# Shaping a minibinder for a Vibrio porin family protein

The target is a porin family protein from Vibrio, or possibly one domain of it: MNKKLLAALVAAVSFQAVGTENVDVQQAERGYLENGWYLGADIIDTDLVSDEDGTKSNEVSSTSASVSLGYNFKIIEDFIVGIEAEFVDYGKFDLVYSSDSSIKASTDIYALSLNLKPKYFVSGSKFYLGALFGVGTYKTDLDAEVVVNQLVKSRISQSRSDTGFSYGAEMGYAINNNWFVNGGYRVTNVDVDGADIDMDTLFLGIDYKF

The starting minibinder is: GAYRQAYRKLLKEFPEYKNSPEINIFQHIAVFMPDGPDPESIKFADIIYEQLEKELEKKKAAQ

Co-folded model of the target and the binder:
Amino acid sequence: MNKKLLAALVAAVSFQAVGTENVDVQQAERGYLENGWYLGADIIDTDLVSDEDGTKSNEVSSTSASVSLGYNFKIIEDFIVGIEAEFVDYGKFDLVYSSDSSIKASTDIYALSLNLKPKYFVSGSKFYLGALFGVGTYKTDLDAEVVVNQLVKSRISQSRSDTGFSYGAEMGYAINNNWFVNGGYRVTNVDVDGADIDMDTLFLGIDYKF
Amino acid sequence: GAYRQAYRKLLKEFPEYKNSPEINIFQHIAVFMPDGPDPESIKFADIIYEQLEKELEKKKAAQ
């Protein structure tokens, strides 16, 4: 993971909050609970495992990012529900086999998801615990290459789209009425013609609420 | 499709190697490329199968 890129992304998202924080009385009302649109950006770290007929692959990992647009509905005091569209770049998952010949597989995964995010603000605080339930379409681009006996080479590329489901947990903090930091963990399963792709994702990000 | 049929055939032939790098790379490819009855996909699947079968037979003979 490139820490300079991560730091630059967080800095680029966060500097708007500084210019408006000059009246503490105005920040005492809990505007962060009110109905409203929000935009989010996350850094994510994903472990991928595939399962074919009960045989699991080794884990392959990638670090990447996502962006989201959602709307928070205040249900009752301390409890809101977000409905969120999320575009996820899960990144690139590479496997290499080398012997007298080599086989390389490179898989890129992108998703567009609709997430339901109930959030409970603990005891009237700015700290919340939440859950995530999502459904989405997962576009997978696979590139594979085979070198046989060093003299024969074959290459293929294929794209596909499949439906996937996610669930997870999140915690976060309303820095003020407009800015949230959050992080969590989710599990995603994508059914690919009877095979399973499982992705375990850690995420950390920031939301801006209008 | 062609990839999964070839993968399953290899795994059935060498079940003791289910956790091997050979089976792992083929499984990854077969999961993500299941839908091509086209000649190019069949040819590619056959190439992978033949190479990995040869490698697994070498491992089996060395034991």

All structures and outcomes here are computed rather than measured, so each change in binding reflects how favorably a model judges the predicted interface.

## 1. What do D35N and A62K do to the starting binder?

Predicted affinity stays about the same, so the starting design remains the template, the sequence on which variants are built. In the binder's loop, D35 sits near the like charge of target D193, and N35 turns that encounter into a hydrogen bond. Position 62, in helix 3, makes no lasting target contact with either side chain. The friendlier loop chemistry brings this pair no net benefit.

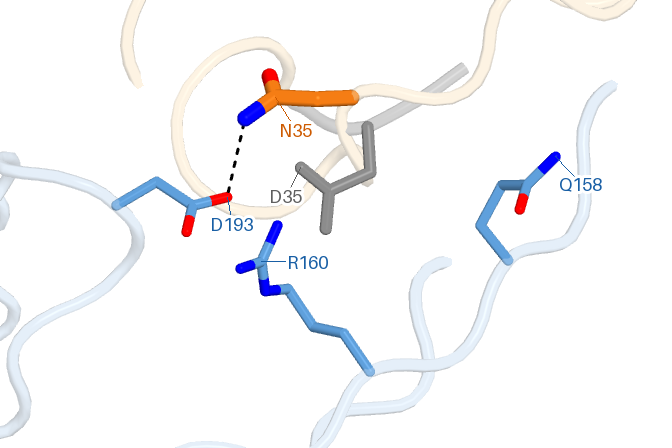
D35N, with the old side chain in gray, the new one in orange, and target Q158, R160 and D193 in blue. Dashes in these pictures mark polar contacts in a single prediction; the description keeps to bonds found in a majority of the models.

## 2. How does the variant with R4L and V31N fare?

It underperforms the template in silico. In helix 1, R4 forms a salt bridge with target E52 and hydrogen bonds to the backbone of target V192 and D193, whereas leucine merely rests against E52. In helix 2, V31 touches target S50, A195 and I197; asparagine bonds to S50 and keeps I197 but loses A195. Both the missing arginine bonds and an amide beside nonpolar residues could contribute.

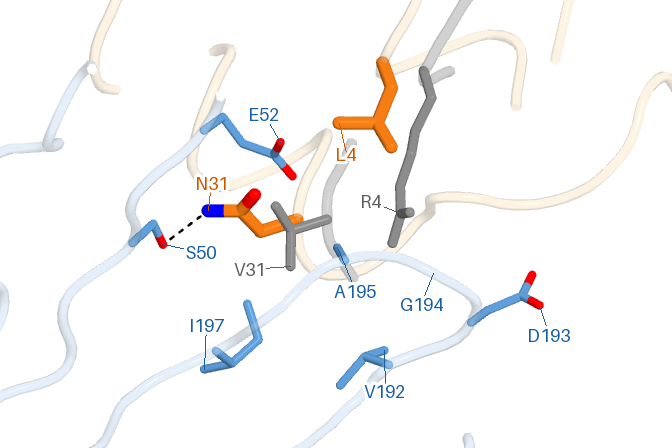
R4L and V31N with target S50, E52, V192, D193, A195 and I197.

## 3. Does N24S make a difference?

The modelled interaction is essentially unchanged, and the template keeps N24. At this helix 2 position, both asparagine and serine lie against target S57 and N58 and hydrogen bond to the N58 backbone. Either small polar side chain appears able to do the job.

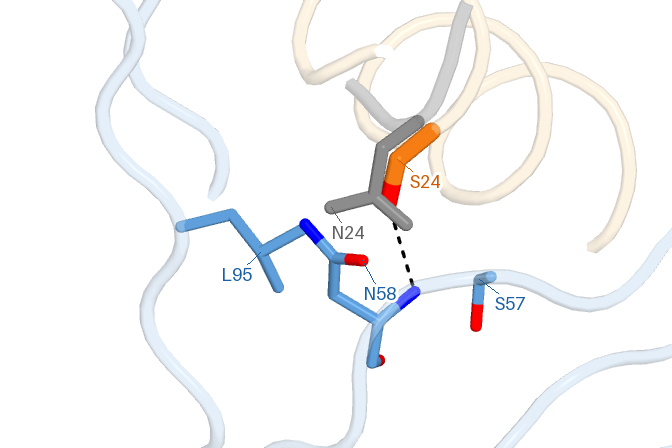
N24S beside target S57, N58 and L95.

## 4. What follows from pairing H28L with E55F?

Predicted affinity decreases sharply. H28, in helix 2, touches target L95 and hydrogen bonds to target T107. Leucine keeps L95 and reaches target S50 and S57, but cannot make that bond. In helix 3, F55 leans on target Y97 and S99 without glutamate's hydrogen bond to S99. Binder R4 also loses its salt bridge. Taking partners away from target hydroxyls is a plausible cause, though neither replacement is isolated.

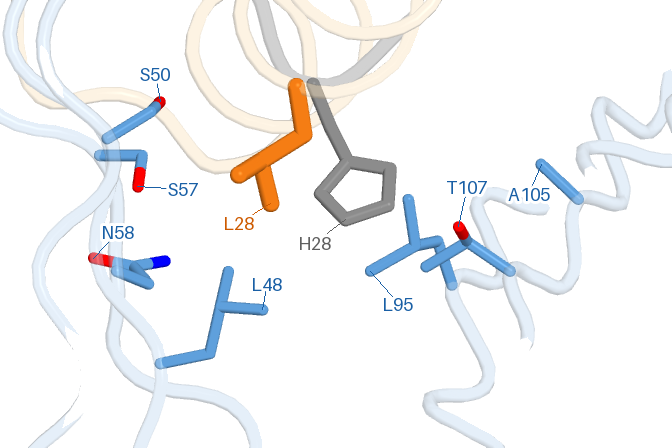
H28L among target S50, S57, L95 and T107.

## 5. Where do E22D and I47R leave the design?

The modelled interaction gets weaker. E22, in helix 2, lies against target Y97 and hydrogen bonds to it, while the shorter aspartate bonds to target S101 instead. In helix 3, I47 meets target V146, but arginine shifts to target S154. Binder H28 also trades target T107 for S50 and S57, so the cost may be spread across the interface.

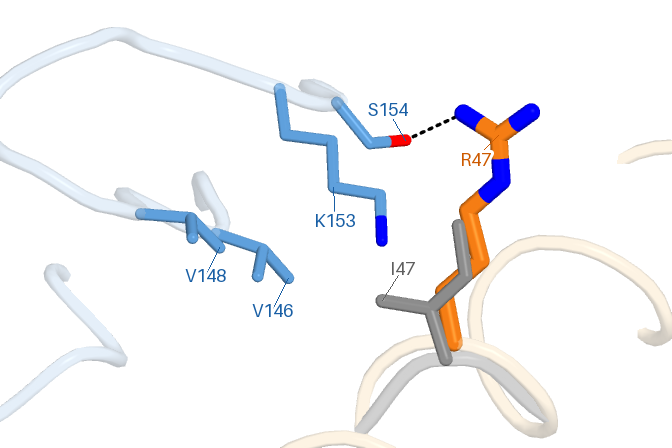
I47R near target V146, V148, K153 and S154.

## 6. What happens with I25W and D35R?

This variant scores far below the template in the predictions. It has no reliable bound arrangement, so only the old contacts offer clues. I25, in helix 2, nestles among target L95, Y97 and I103, where tryptophan may be too bulky. Arginine at loop position 35 could in principle attract target D193, but its own effect is unknown.

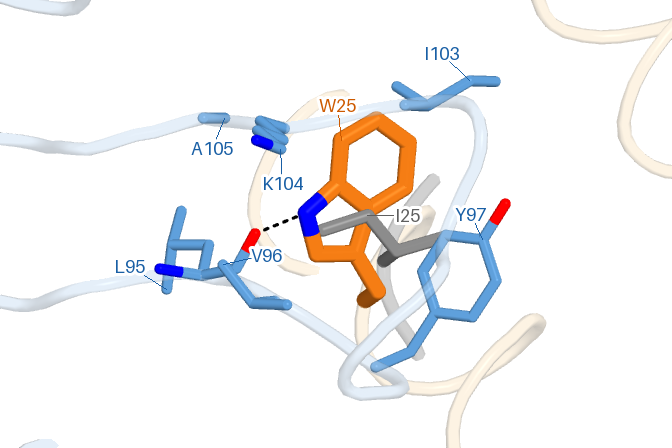
I25W with target L95, Y97 and I103.

## 7. What does the extra carbon of V31I do?

It leaves predicted affinity about level, and the template retains valine. Both side chains reach from helix 2 to target A195 and I197, with isoleucine touching target V192 in place of S50. Binder Q27 meanwhile loses its hydrogen bond to the S50 backbone. This largely nonpolar patch seems to accept either branched residue.

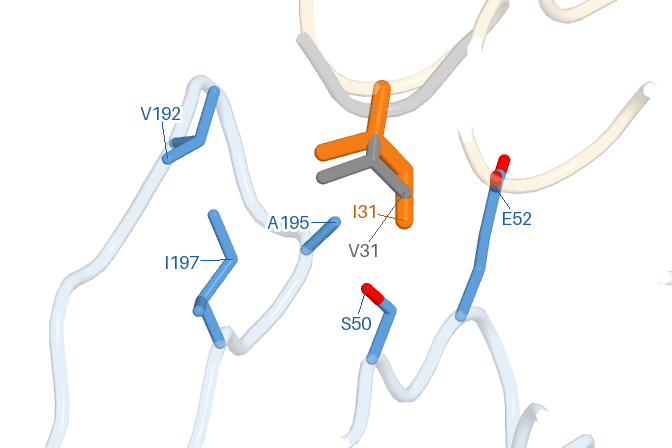
V31I beside target S50, V192, A195 and I197.

## 8. How does the complex respond to E55D?

The replacement is predicted to stabilize the complex, and this variant becomes the template. Glutamate in helix 3 touches target Y97 and hydrogen bonds to target S99, but brings its charge close to target D100. Aspartate bonds to both Y97 and S99 without that close approach. The shorter acid probably fits the two hydroxyls better while easing repulsion. Binder I48 also gains contact with target I103.

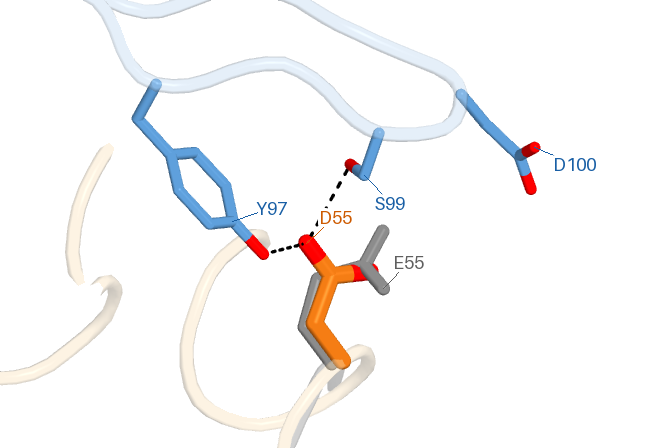
E55D with target Y97, S99 and D100.

## 9. What about Q51D, one helical turn away?

Predicted affinity decreases. Q51, in helix 3, rests against target S101 and hydrogen bonds to it, whereas aspartate only grazes target S101, V146 and V148. The likely cost is a lost bond together with a charge left unpartnered beside two valines.

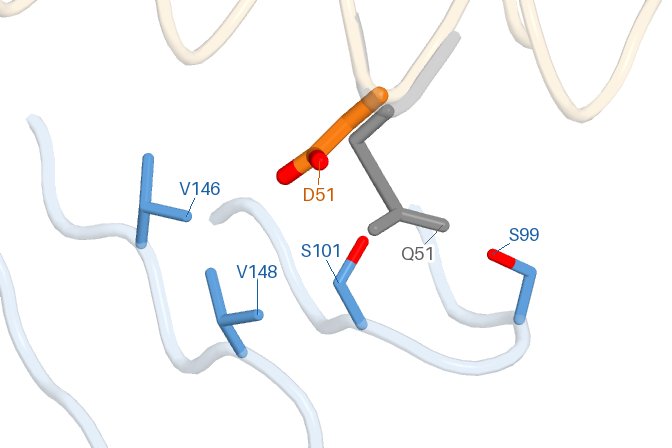
Q51D near target S99, S101, V146 and V148.

## 10. And how does the uncharged Q51N compare?

It also underperforms the template in silico. Asparagine preserves the hydrogen bond to target S101, so that bond alone is not enough. Nearby, binder I48 loses touch with target I103 and V146. Perhaps a short polar side chain reaches S101 only at the expense of neighboring packing.

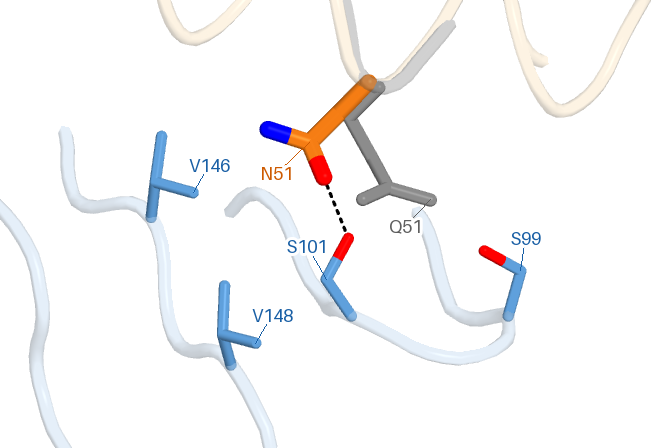
Q51N with target S99, S101, V146 and V148.

## 11. What comes of combining E22I and F32L?

The modelled interaction gets much weaker. Both positions lie in helix 2. I22 still touches target Y97 but cannot hydrogen bond to it. The F32 ring spans target L48, T107, I109, T140, L142 and I197, and leucine lets go of L48, T107 and I109. A broad aromatic side chain probably suits this stretch of sheet, although the lost bond at 22 may share the blame.

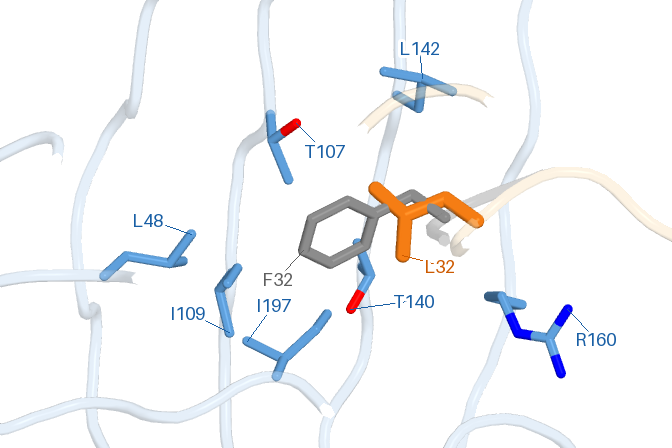
F32L against target L48, T107, I109, T140, L142 and I197.

## 12. What if F44N exchanges a ring for an amide?

Predicted affinity holds roughly steady, and the template stays as it is. F44, in helix 3, covers target A144 through V146 and S154 through I156. Asparagine keeps the I156 contact and hydrogen bonds to S154. Binder Y3 now reaches I156 too, and binder D35 bonds to target Q158. These gains may offset the lost ring.

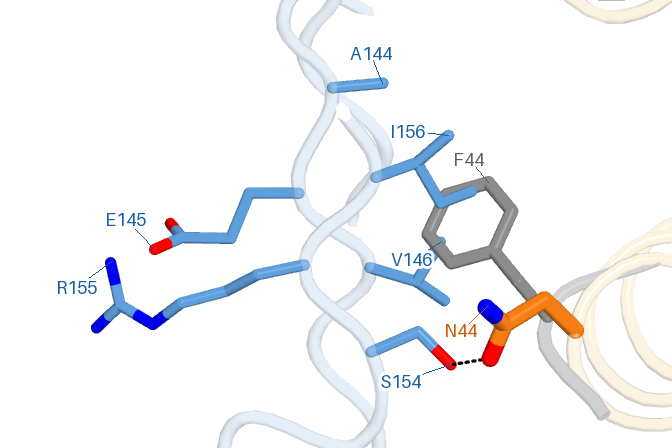
F44N beside target A144, V146, S154 and I156.

## 13. How do R4Q and P21S play out?

Together they are predicted to destabilize the complex. R4 ties helix 1 to the backbone of target V192 and D193, while glutamine only brushes target E52 and D193. In helix 2, both proline and serine at 21 touch target Y97. The contacts point toward the missing arginine, but losing proline's rigidity could matter as well.

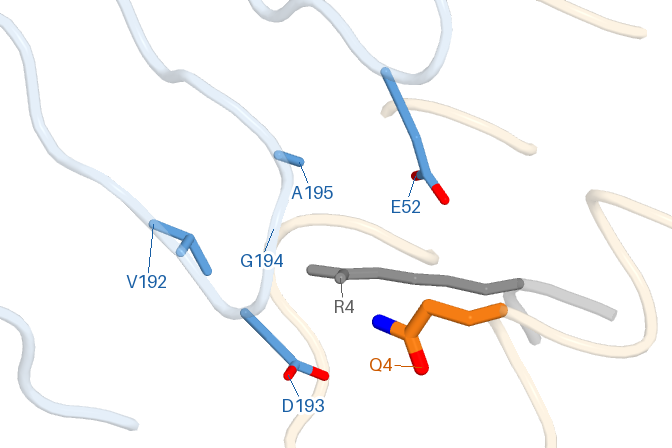
R4Q near target E52, V192 and D193.

## 14. What is the effect of P34S with F44Y?

The variant scores below the template in silico. Loop residue P34 only skims target Q158 and R160, and serine settles against Q158. Y44 retains just target S154 from phenylalanine's broad footprint. Since F44N gives up much of that footprint at no apparent cost, lost coverage is an incomplete explanation. Tyrosine's lack of a compensating hydrogen bond, or a looser loop, might account for the difference.

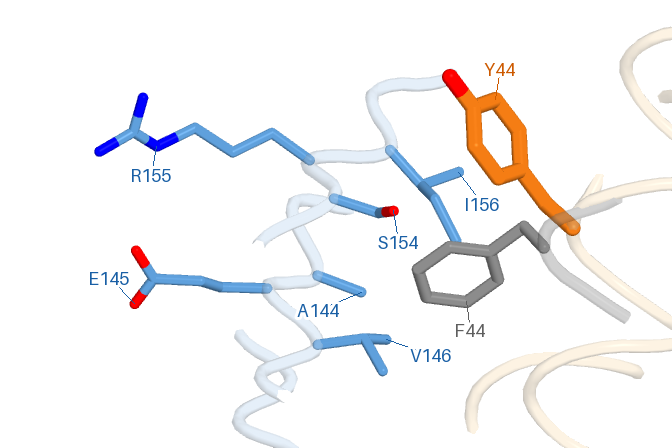
F44Y with target A144, V146, S154 and I156.

## 15. What happens when F44N accompanies Q51V?

Predicted affinity increases, and both replacements enter the template. N44 again bonds to target S154 and touches target I156, while V51 rests against target S101 without glutamine's hydrogen bond. Because F44N alone is neutral on the same template, the gain points to Q51V, at least alongside N44. A compact nonpolar residue may suit this spot near target V146 and V148 better than the polar ones tried, though its direct contacts do not show why.

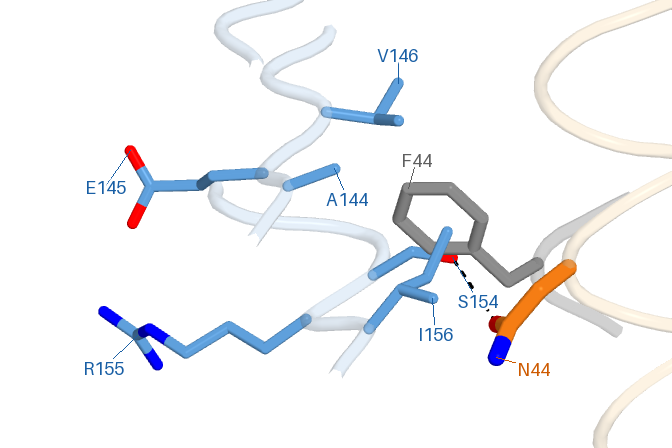
F44N among target V146, S154, R155 and I156.

## 16. How does helix 3 take I47K and L52P?

The pair is predicted to destabilize the complex severely, and no trustworthy placement of the binder emerges. In the template, I47 touches target V146 and K153, and L52 lies against target Y97 and I103. Proline probably disrupts both the helix and that packing, while lysine may be repelled by K153. Their shares cannot be separated.

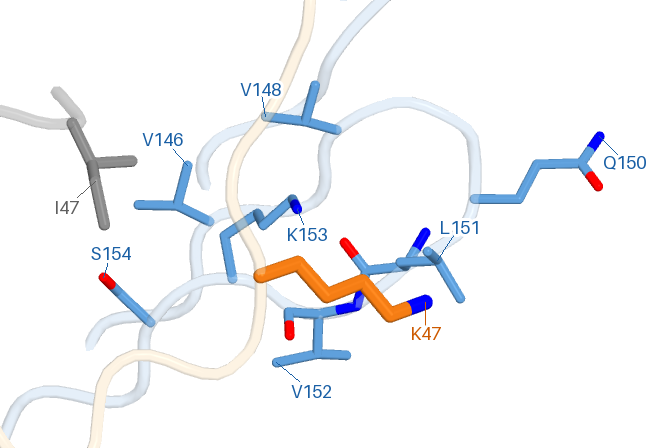
I47K, laid onto the template's pose, with target V146, V148, K153 and S154.

## 17. What do M33T and I48L bring?

This variant outperforms the template in silico, and both replacements are kept. In the loop, threonine holds methionine's contacts with target L142 and Q158 but releases target I156, which binder I29 now reaches. Binder P34 meets target V192, and binder D35 now bonds to Q158 through its backbone. In helix 3, position 48 switches from target V146 to I103. A better seated loop, a better seated helix, or both could explain the gain.

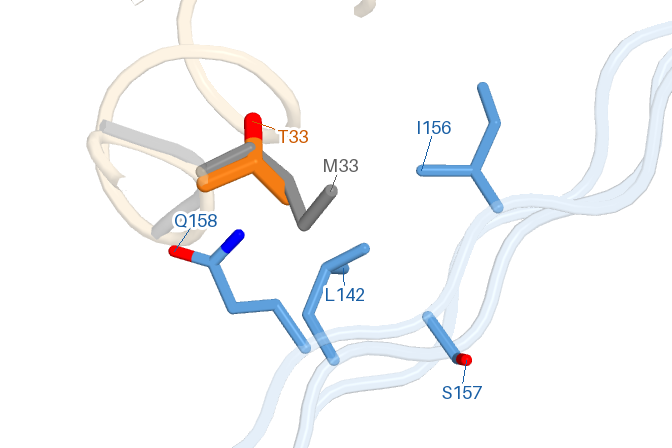
M33T beside target L142, I156 and Q158.

## What does this target want from a binder?

The best design overall carries M33T, F44N, I48L, Q51V and E55D. Its interface is confidently predicted, and its modelled interaction is far stronger than the starting design's.

Its sequence is: GAYRQAYRKLLKEFPEYKNSPEINIFQHIAVFTPDGPDPESIKNADILYEVLEKDLEKKKAAQ

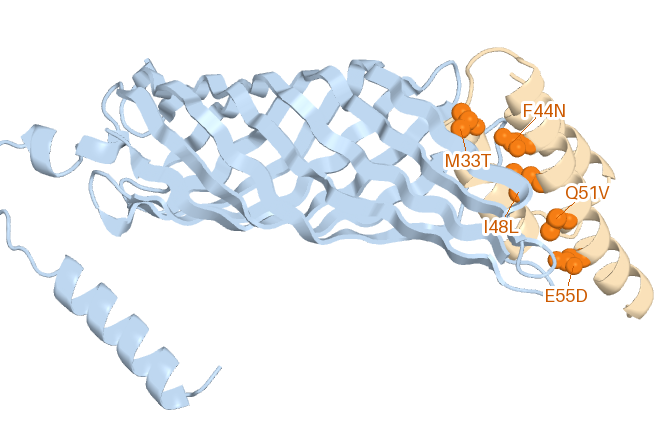
The whole final complex, with the target in pale blue, the binder in pale orange, and side chains that differ from the start as orange spheres.

The predictions favor a largely nonpolar helix 2 across the target's strands. Binder I25 fits among target L95, Y97 and I103, valine or isoleucine at 31 meets target A195 and I197, and the F32 ring covers the sheet around target I109 and L142.

Around this core, the favored designs keep polar partners: binder R4 for target E52 and the V192 and D193 backbone, E22 for target Y97, and H28 for target T107. Support for R4, E22, I25, H28 and F32 comes from contacts and paired replacements, so their individual weights are uncertain. The clearest single preference is aspartate at 55, bonding to target Y97 and S99 while staying clear of target D100.

Elsewhere on the binder, the predictions favor valine at 51 with asparagine at 44, and threonine at 33 with leucine at 48. They disfavor aspartate or asparagine at 51. Less directly, they argue against great bulk at 25, positive charge at 47, proline within helix 3, and nonpolar replacements for the side chains that hydrogen bond from 4, 22, 28 and 55.